# Designing a minibinder for ribosomal protein bL25

The target is large ribosomal subunit protein bL25 from Alicyclobacillaceae.

Target sequence: MNRLNLEAHPRTSLTKGERNSIRRRGDVPGIVYGKEMAPQAIYITKESFKQLRGHGRMLVELNLDGGRISAMVHEVTRDIMNKQPLHIDLHAVNLAEPMHVEIPIFLDGLETVEKKKNGVIQQQTRDVLVKCLPTDVPEFILHNISALDIGQNVTCGDLALPAGVTLLSPADEVVCSVIAAKNAPADTEIEPKEPELVHDTEGKGKDAADKVAR

Starting binder: MREYRRRILRELKELLMEYLEHGDPEAVEEFEEKMRELIEQDRDPDFLERAYDLRSFVYGMVYAKPDRKFRKNMIEFLIELFREEEEEEEEEE

Co-folded model of the target and the binder:
Amino acid sequence: MNRLNLEAHPRTSLTKGERNSIRRRGDVPGIVYGKEMAPQAIYITKESFKQLRGHGRMLVELNLDGGRISAMVHEVTRDIMNKQPLHIDLHAVNLAEPMHVEIPIFLDGLETVEKKKNGVIQQQTRDVLVKCLPTDVPEFILHNISALDIGQNVTCGDLALPAGVTLLSPADEVVCSVIAAKNAPADTEIEPKEPELVHDTEGKGKDAADKVAR
Amino acid sequence: MREYRRRILRELKELLMEYLEHGDPEAVEEFEEKMRELIEQDRDPDFLERAYDLRSFVYGMVYAKPDRKFRKNMIEFLIELFREEEEEEEEEE
């Protein structure tokens, strides 16, 4: 999810009692800092923290003392053994400056291709790199493929991007292709070398496989 | 156990103060190395939370491009961060 709202509160006493209380509730202590602000000790409520996905960077809006701060999650530090979040680093960002971001691509209309055209969908690219203001970052790009026939494909240039979003991925990079169902799994994947580049198992899969204990 | 954690936190604080006053990049490098070592050796969540607060401070200083007022605020924050620890030591007598 892009543009999550996190409920944050200042840590004021900085005592062991305060730290233990925050941790016992499941709230996450952290620091927010940025180019034009001093660091500030905060904690994120447990409920709002649950909205964060994975350990990657993402844009959030912090509700702090009645104000809003736009920030990018820099790092979430977790306990090695139990994976409980121990700390969060947040970098305040300038919403007026464009950024580069990868947006998930979802396909719609697979049922039509599979049932009425007896095709199989191979999705070779799961994210598209774009340039946009942080506020214009879409959650995902949805592309309908019900009109595709066997032997056709979709490229990044075919995607309908929201207003304010500029494509940075090569326009001719293939997102998905339709192949014949009875021949698709074995014959097609044996021929092309491009499947080894099925984007190195989606990137995040590599990190997950090596660091699943993390 | 508690004494060694206080010593480590004090050493980390001293490295931060050295950087804030003199701008020595080697103090930051030493801080990061010491953080790496302590994270591998200690799992106490209260100790680690305090260490990560100090680490975030370093990251903020690198990205925030601090001016003189910011440096003063940081020094005051670091002093406040450890004030309660000193009071706890006195009470244990």

All structures and binding outcomes here are computational predictions, and none has been measured.

## Round 1: S56→G/Y63→E/A64→V

Does S56→G/Y63→E/A64→V, in the binder's third helix, disrupt association with the target?

Result: No, association is predicted to improve. Y63 only grazes the target, whereas E63 meets target G34, K35 and H91, hydrogen-bonding to H91 and the K35 backbone. V64 rests against K35. G56 gives up serine's hydrogen bond to target D89, but binder R55 gains a salt bridge there. No substitution can be credited alone, and all three enter the working design.

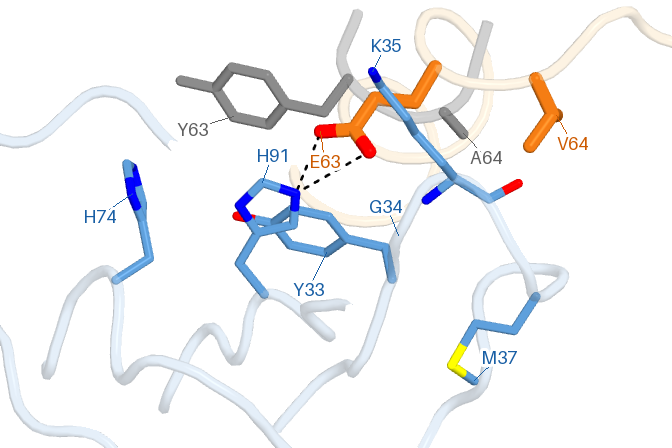
Y63→E/A64→V near target Y33, G34, K35 and H91, with old side chains gray, new ones orange and target residues blue. These views use one predicted model apiece and draw its polar contacts as dashes; the text follows the consensus of the predictions, so the two can differ.

## Round 2: D46→Q/R55→Y/F57→N

Does D46→Q/R55→Y/F57→N leave binding unchanged?

Result: No, predicted binding falls sharply, and the binder cannot be placed reliably. In the working design, D46 pairs with target R19 and R23, R55 pairs with E75 and D89, and F57 covers I31 and P39. Removing two complementary charges and a hydrophobic ring together probably costs too much.

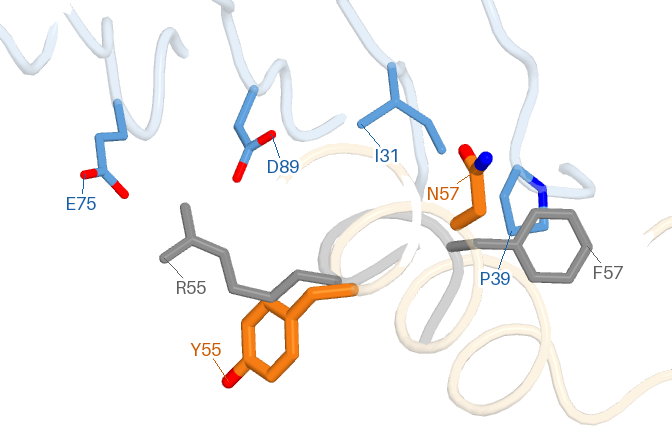
R55→Y/F57→N laid onto the earlier pose, beside target I31, P39, E75 and D89.

## Round 3: R50→L/R55→V

How would you describe the impact of R50→L/R55→V on binding?

Result: Strongly negative, most likely. L50 removes a like charge near target R19 but also most of the contact with it. V55 cannot bridge to target E75 and D89, and the binder moves. Those lost salt bridges plausibly outweigh any relief from repulsion.

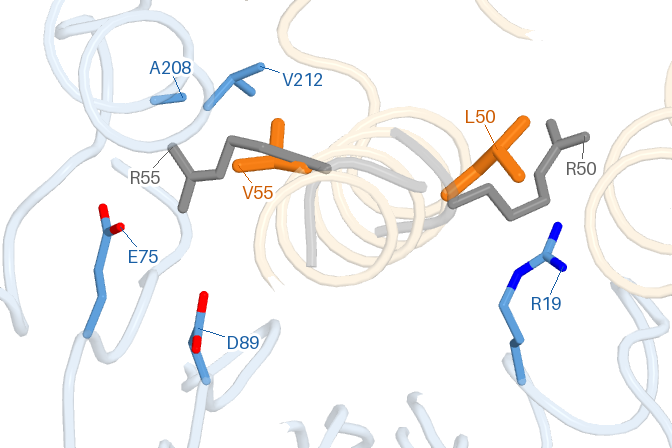
R50→L/R55→V with target R19, E75 and D89.

## Round 4: G56→V/F57→M/E63→D

Does G56→V/F57→M/E63→D disrupt association?

Result: Yes, severely, in the prediction. V56 touches target I31, Y33 and D89 more closely than glycine, which may mean crowding. M57 keeps target P39 but loses I31, and the shorter D63 forfeits glutamate's hydrogen bonds.

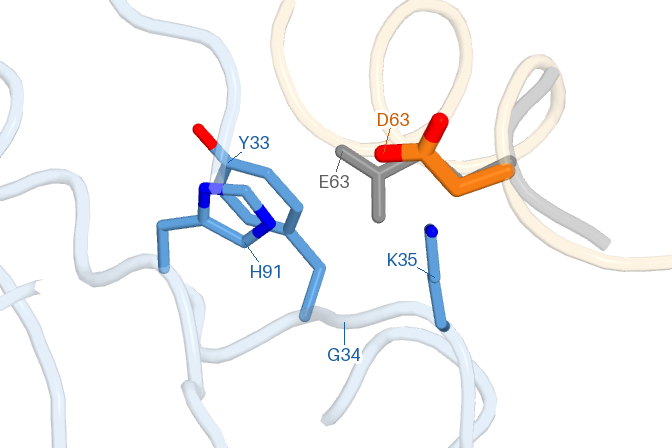
E63→D beside target Y33, G34, K35 and H91.

## Round 5: D53→M/G56→Y

Does D53→M/G56→Y leave binding unchanged?

Result: No, computed binding drops steeply, with no trustworthy arrangement of the complex. Methionine cannot reproduce D53's salt bridge to target R11 or its hydrogen bond to H87. Tyrosine may also be too bulky where G56 lies over the target's strands.

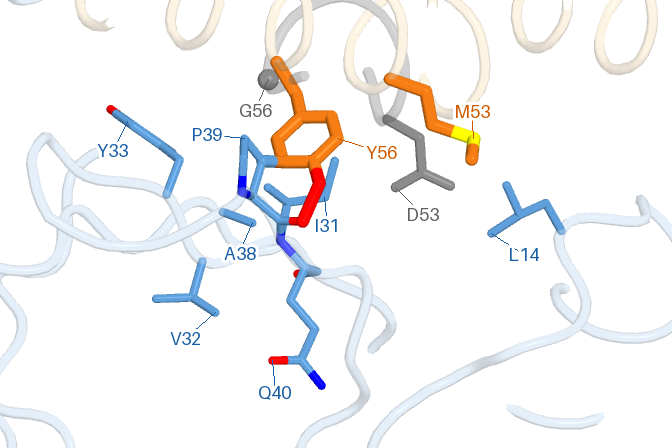
D53→M/G56→Y near target L14, I31, Y33 and P39.

## Round 6: E63→T/E80→Y

What impact does E63→T/E80→Y have on binding?

Result: A large negative one, most likely. Short T63 loses the contacts with target G34, K35 and H91. In the binder's fourth helix, Y80 meets target T12 instead of L14, while F57 slips off target I31. The cost could come from either site.

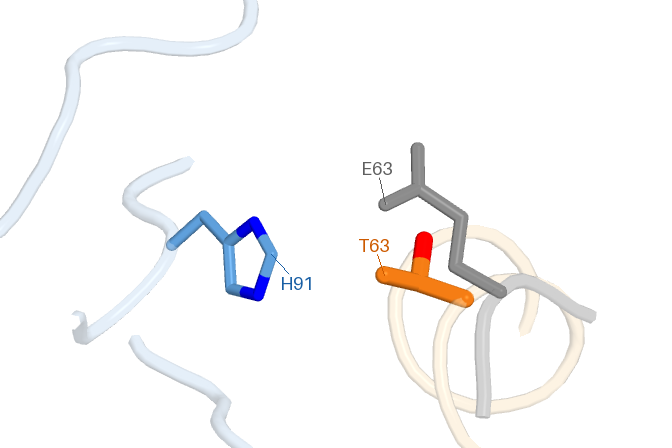
E63→T near target H91, with the old binder laid onto the new pose.

## Round 7: P45→L/E80→V

Does P45→L/E80→V disrupt association?

Result: Yes, association is predicted to weaken. L45 makes a fuller hydrophobic contact with target L86 than proline does. However, V80 and binder F77 both lose target L14, which may cancel that benefit.

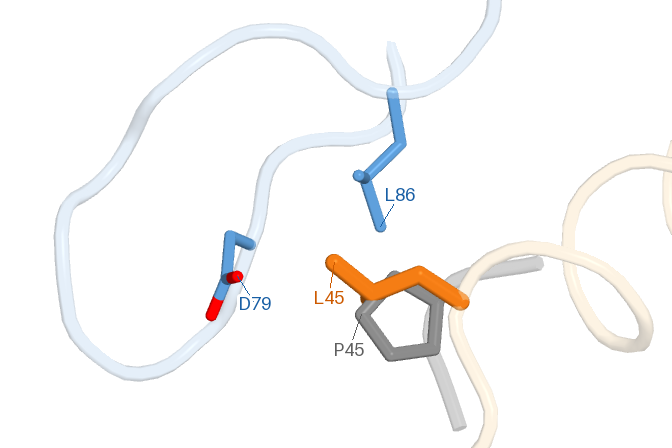
P45→L beside target D79 and L86.

## Round 8: D53→E/F57→Y/Y59→F

Does D53→E/F57→Y/Y59→F leave binding unchanged?

Result: No, predicted binding goes far down, and the binder's placement becomes uncertain. Although conservative, these substitutions lengthen the acid facing target R11 and H87, add a hydroxyl near hydrophobic I31 and P39, and remove one from the ring against Y33. Exact geometry seems to matter in at least one place.

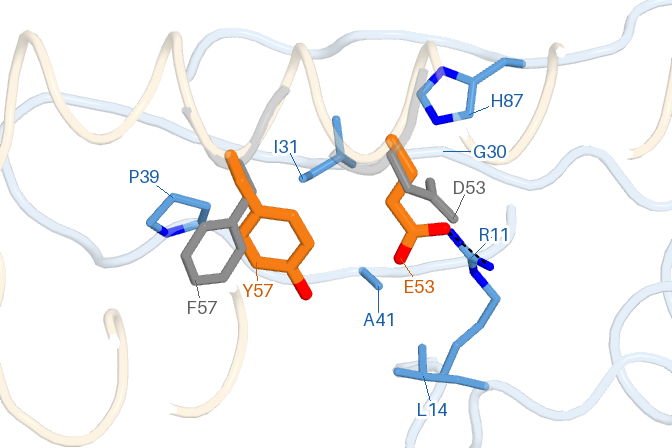
D53→E/F57→Y near target R11, I31, P39 and H87.

## Round 9: Y52→S/G60→I

How would you describe the impact of Y52→S/G60→I?

Result: Very negative for predicted binding, with no dependable model of the complex. Serine is too small to replace Y52's broad contact with target T77, L86 and H87. Branched I60 may also fit poorly where glycine skims target Y33 and P39, but the effects cannot be separated.

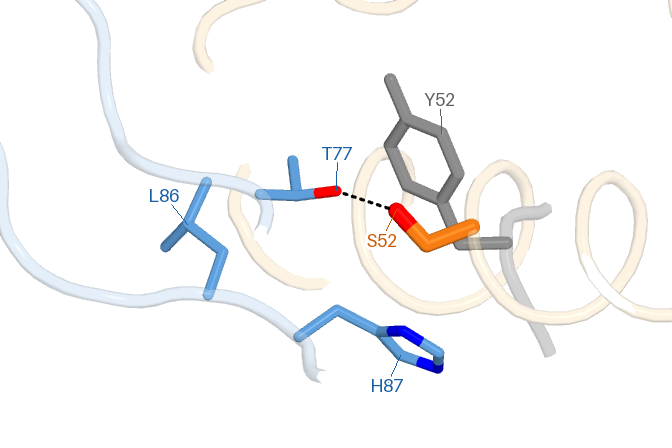
Y52→S beside target T77, L86 and H87.

## Round 10: Y59→I/E80→D/L81→S

Does Y59→I/E80→D/L81→S disrupt association?

Result: Yes, modelled association suffers. I59 still meets target Y33, but the smaller D80 and S81 both leave target L14. The binder repositions and its E84 loses a salt bridge to target R19, suggesting a looser hold by the fourth helix.

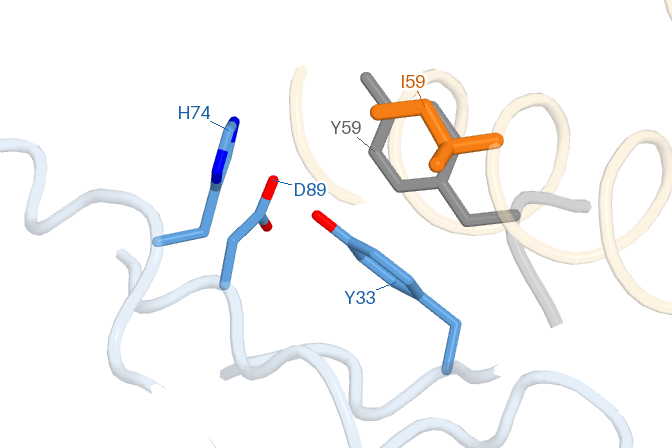
Y59→I with target Y33, H74 and D89.

## Round 11: F57→W/E84→D

Does F57→W/E84→D leave binding unchanged?

Result: Yes, predicted binding stays about the same. W57 covers target I31 and P39 as phenylalanine does, so a larger ring appears to fit. D84 gives up the salt bridge to target R19 with little apparent net cost. Neither substitution is kept.

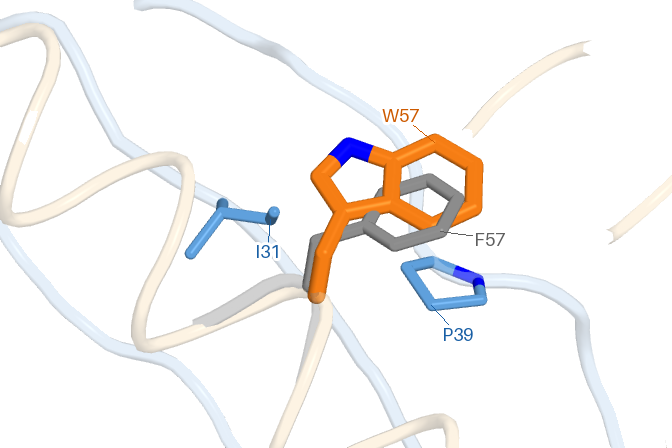
F57→W against target I31 and P39.

## Round 12: R55→K/E63→H

What impact does R55→K/E63→H have on binding?

Result: Negligible, most likely. K55 keeps the positive charge and the salt bridge to target E75, though not to D89. H63 makes no lasting contact, so glutamate's hydrogen bonds are apparently dispensable here. The binder settles differently, bringing P45 against target R23 and D46 against K16, which may compensate. The working design stays as it is.

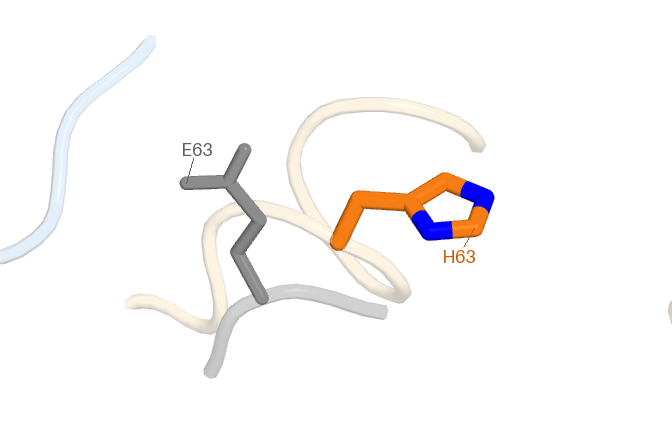
E63→H, with the old binder laid onto the new pose and no target residue close enough to draw.

## Round 13: M61→Q/E63→D/F77→M

Does M61→Q/E63→D/F77→M disrupt association?

Result: Yes, association is expected to decline. Q61, like methionine, only brushes target P39. D63 disengages from the target, and both M77 and binder E80 lose target L14. These losses together may explain the decline.

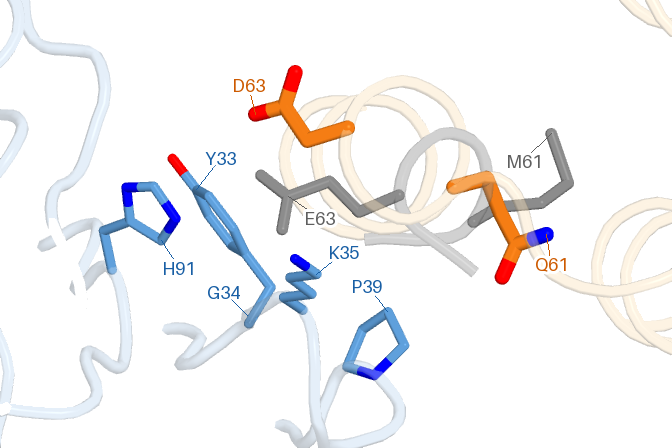
M61→Q/E63→D near target Y33, K35, P39 and H91.

## Round 14: G56→I/G60→Y

Does G56→I/G60→Y leave binding unchanged?

Result: No, predicted binding is much weaker. Both replacements add contact: I56 with target I31, Y33, P39 and D89, and Y60 with A38 and P39. Yet the binder is displaced, and its E63 leaves target G34 and K35. The added bulk probably keeps the helix from seating well.

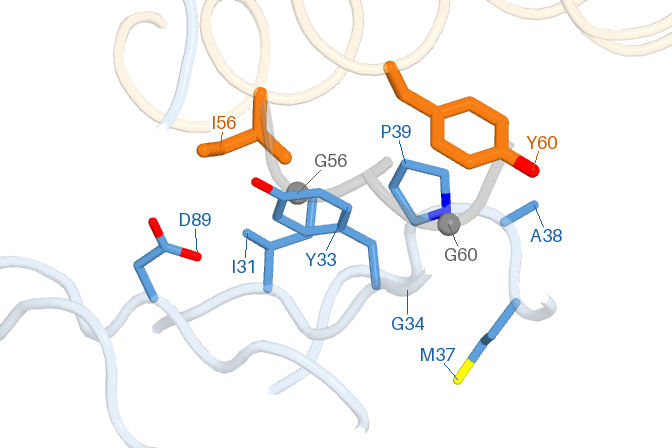
G56→I/G60→Y among target I31, Y33, A38, P39 and D89.

## Round 15: E49→D/E63→S/E80→R

How would you describe the impact of E49→D/E63→S/E80→R on binding?

Result: Strongly negative, most likely, and no reliable complex emerges. E49 bridges target R11 and R23, a span aspartate may not manage. S63 lacks glutamate's reach toward target H91, and R80 reverses a charge near the target's basic patch.

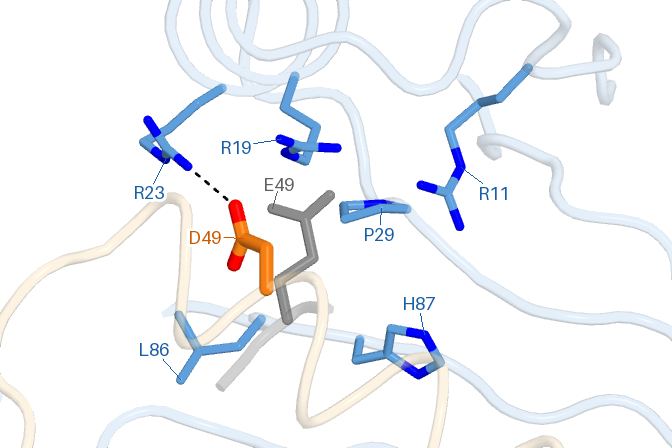
E49→D with target R11, R19, R23 and P29.

## Round 16: L48→M/Y52→F

Does L48→M/Y52→F disrupt association?

Result: Yes, the predicted disruption is large. M48 still meets target L86, and F52 still meets T77, L86 and H87. The binder moves, with E63, F70 and E80 losing target G34, A38 and L14 respectively. The local contacts do not explain so large a drop.

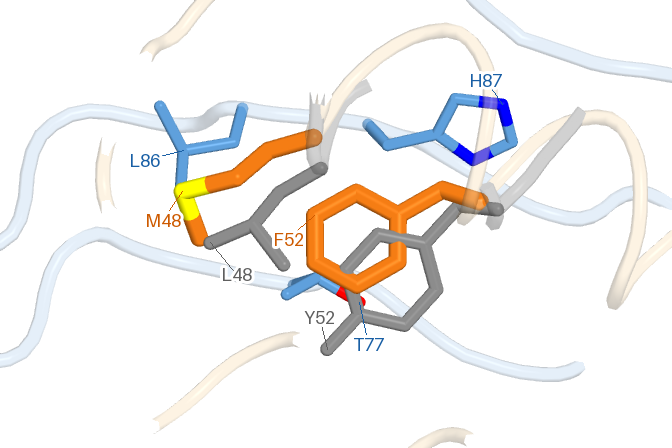
L48→M/Y52→F against target T77, L86 and H87.

## Round 17: E63→Y/E80→K

Does E63→Y/E80→K leave binding unchanged?

Result: No, computed binding goes down. Restored Y63 finds no stable partner, and K80 trades target L14 for a glancing contact with T12. As the binder readjusts, its E84 loses target R19. A less acidic fourth helix may suit this basic region poorly.

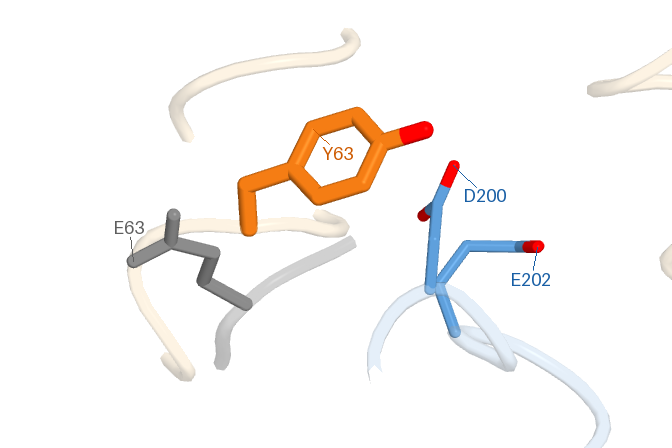
E63→Y near target D200 and E202, with the old binder laid onto the new pose.

## Round 18: G60→M/E93→N

What impact does G60→M/E93→N have on binding?

Result: Positive, most likely. M60 lies against target Y33 and P39, which glycine hardly reaches. The binder resettles, its R43 gaining target M81 and P45 gaining R23, while F57 leaves I31 and P39. Position 93 has no lasting target contact before or after, so flexible, unbranched methionine is the likelier cause, though it is not tested alone. Both substitutions join the working design.

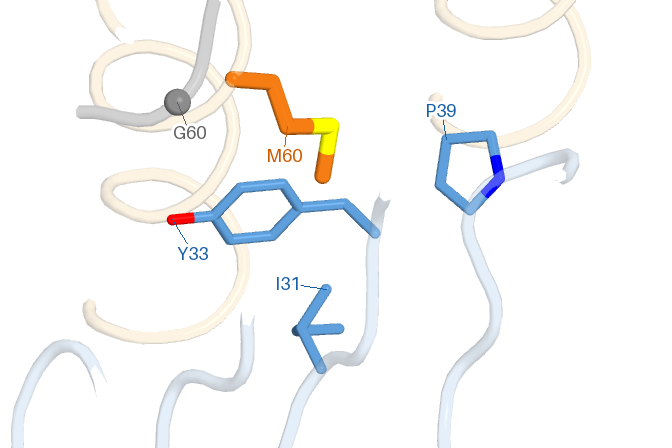
G60→M beside target I31, Y33 and P39, with the old binder laid onto the new pose.

## The resulting design

The best design carries S56→G/G60→M/Y63→E/A64→V/E93→N. It is predicted to bind far better than the starting binder, with a confidently modelled interface.

Final sequence: MREYRRRILRELKELLMEYLEHGDPEAVEEFEEKMRELIEQDRDPDFLERAYDLRGFVYMMVEVKPDRKFRKNMIEFLIELFREEEEEEEEEN

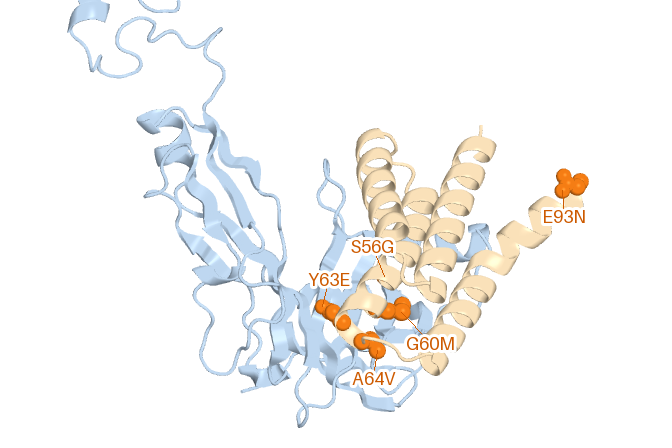
The whole final complex, with the target pale blue, the binder pale orange and side chains that differ from the start as orange spheres.

## What this target wants

The predictions favor an interface carried by the binder's third helix, with matched charges. Acidic D46, E49 and D53 face target R11, R19 and R23, supported by E84 and E85 from the fourth helix. A positive side chain at binder position 55 faces target E75 and D89.

They also favor well-fitted nonpolar contact: binder Y52 on target T77, L86 and H87, Y59 on Y33, M60 on Y33 and P39, V64 by K35, and F77 over I31 and P39. Binder position 56 does best as glycine, and position 57 as phenylalanine or tryptophan. E63 hydrogen-bonds to target Y33, H74 and H91 in the final model, although histidine is tolerated at that position alongside K55.

Because substitutions come in groups, the cautions are inferences. The predictions argue against bulk at binder position 56, removing the charge at 55, changing the length of the acids at 49 and 53, and replacing Y52 or E80.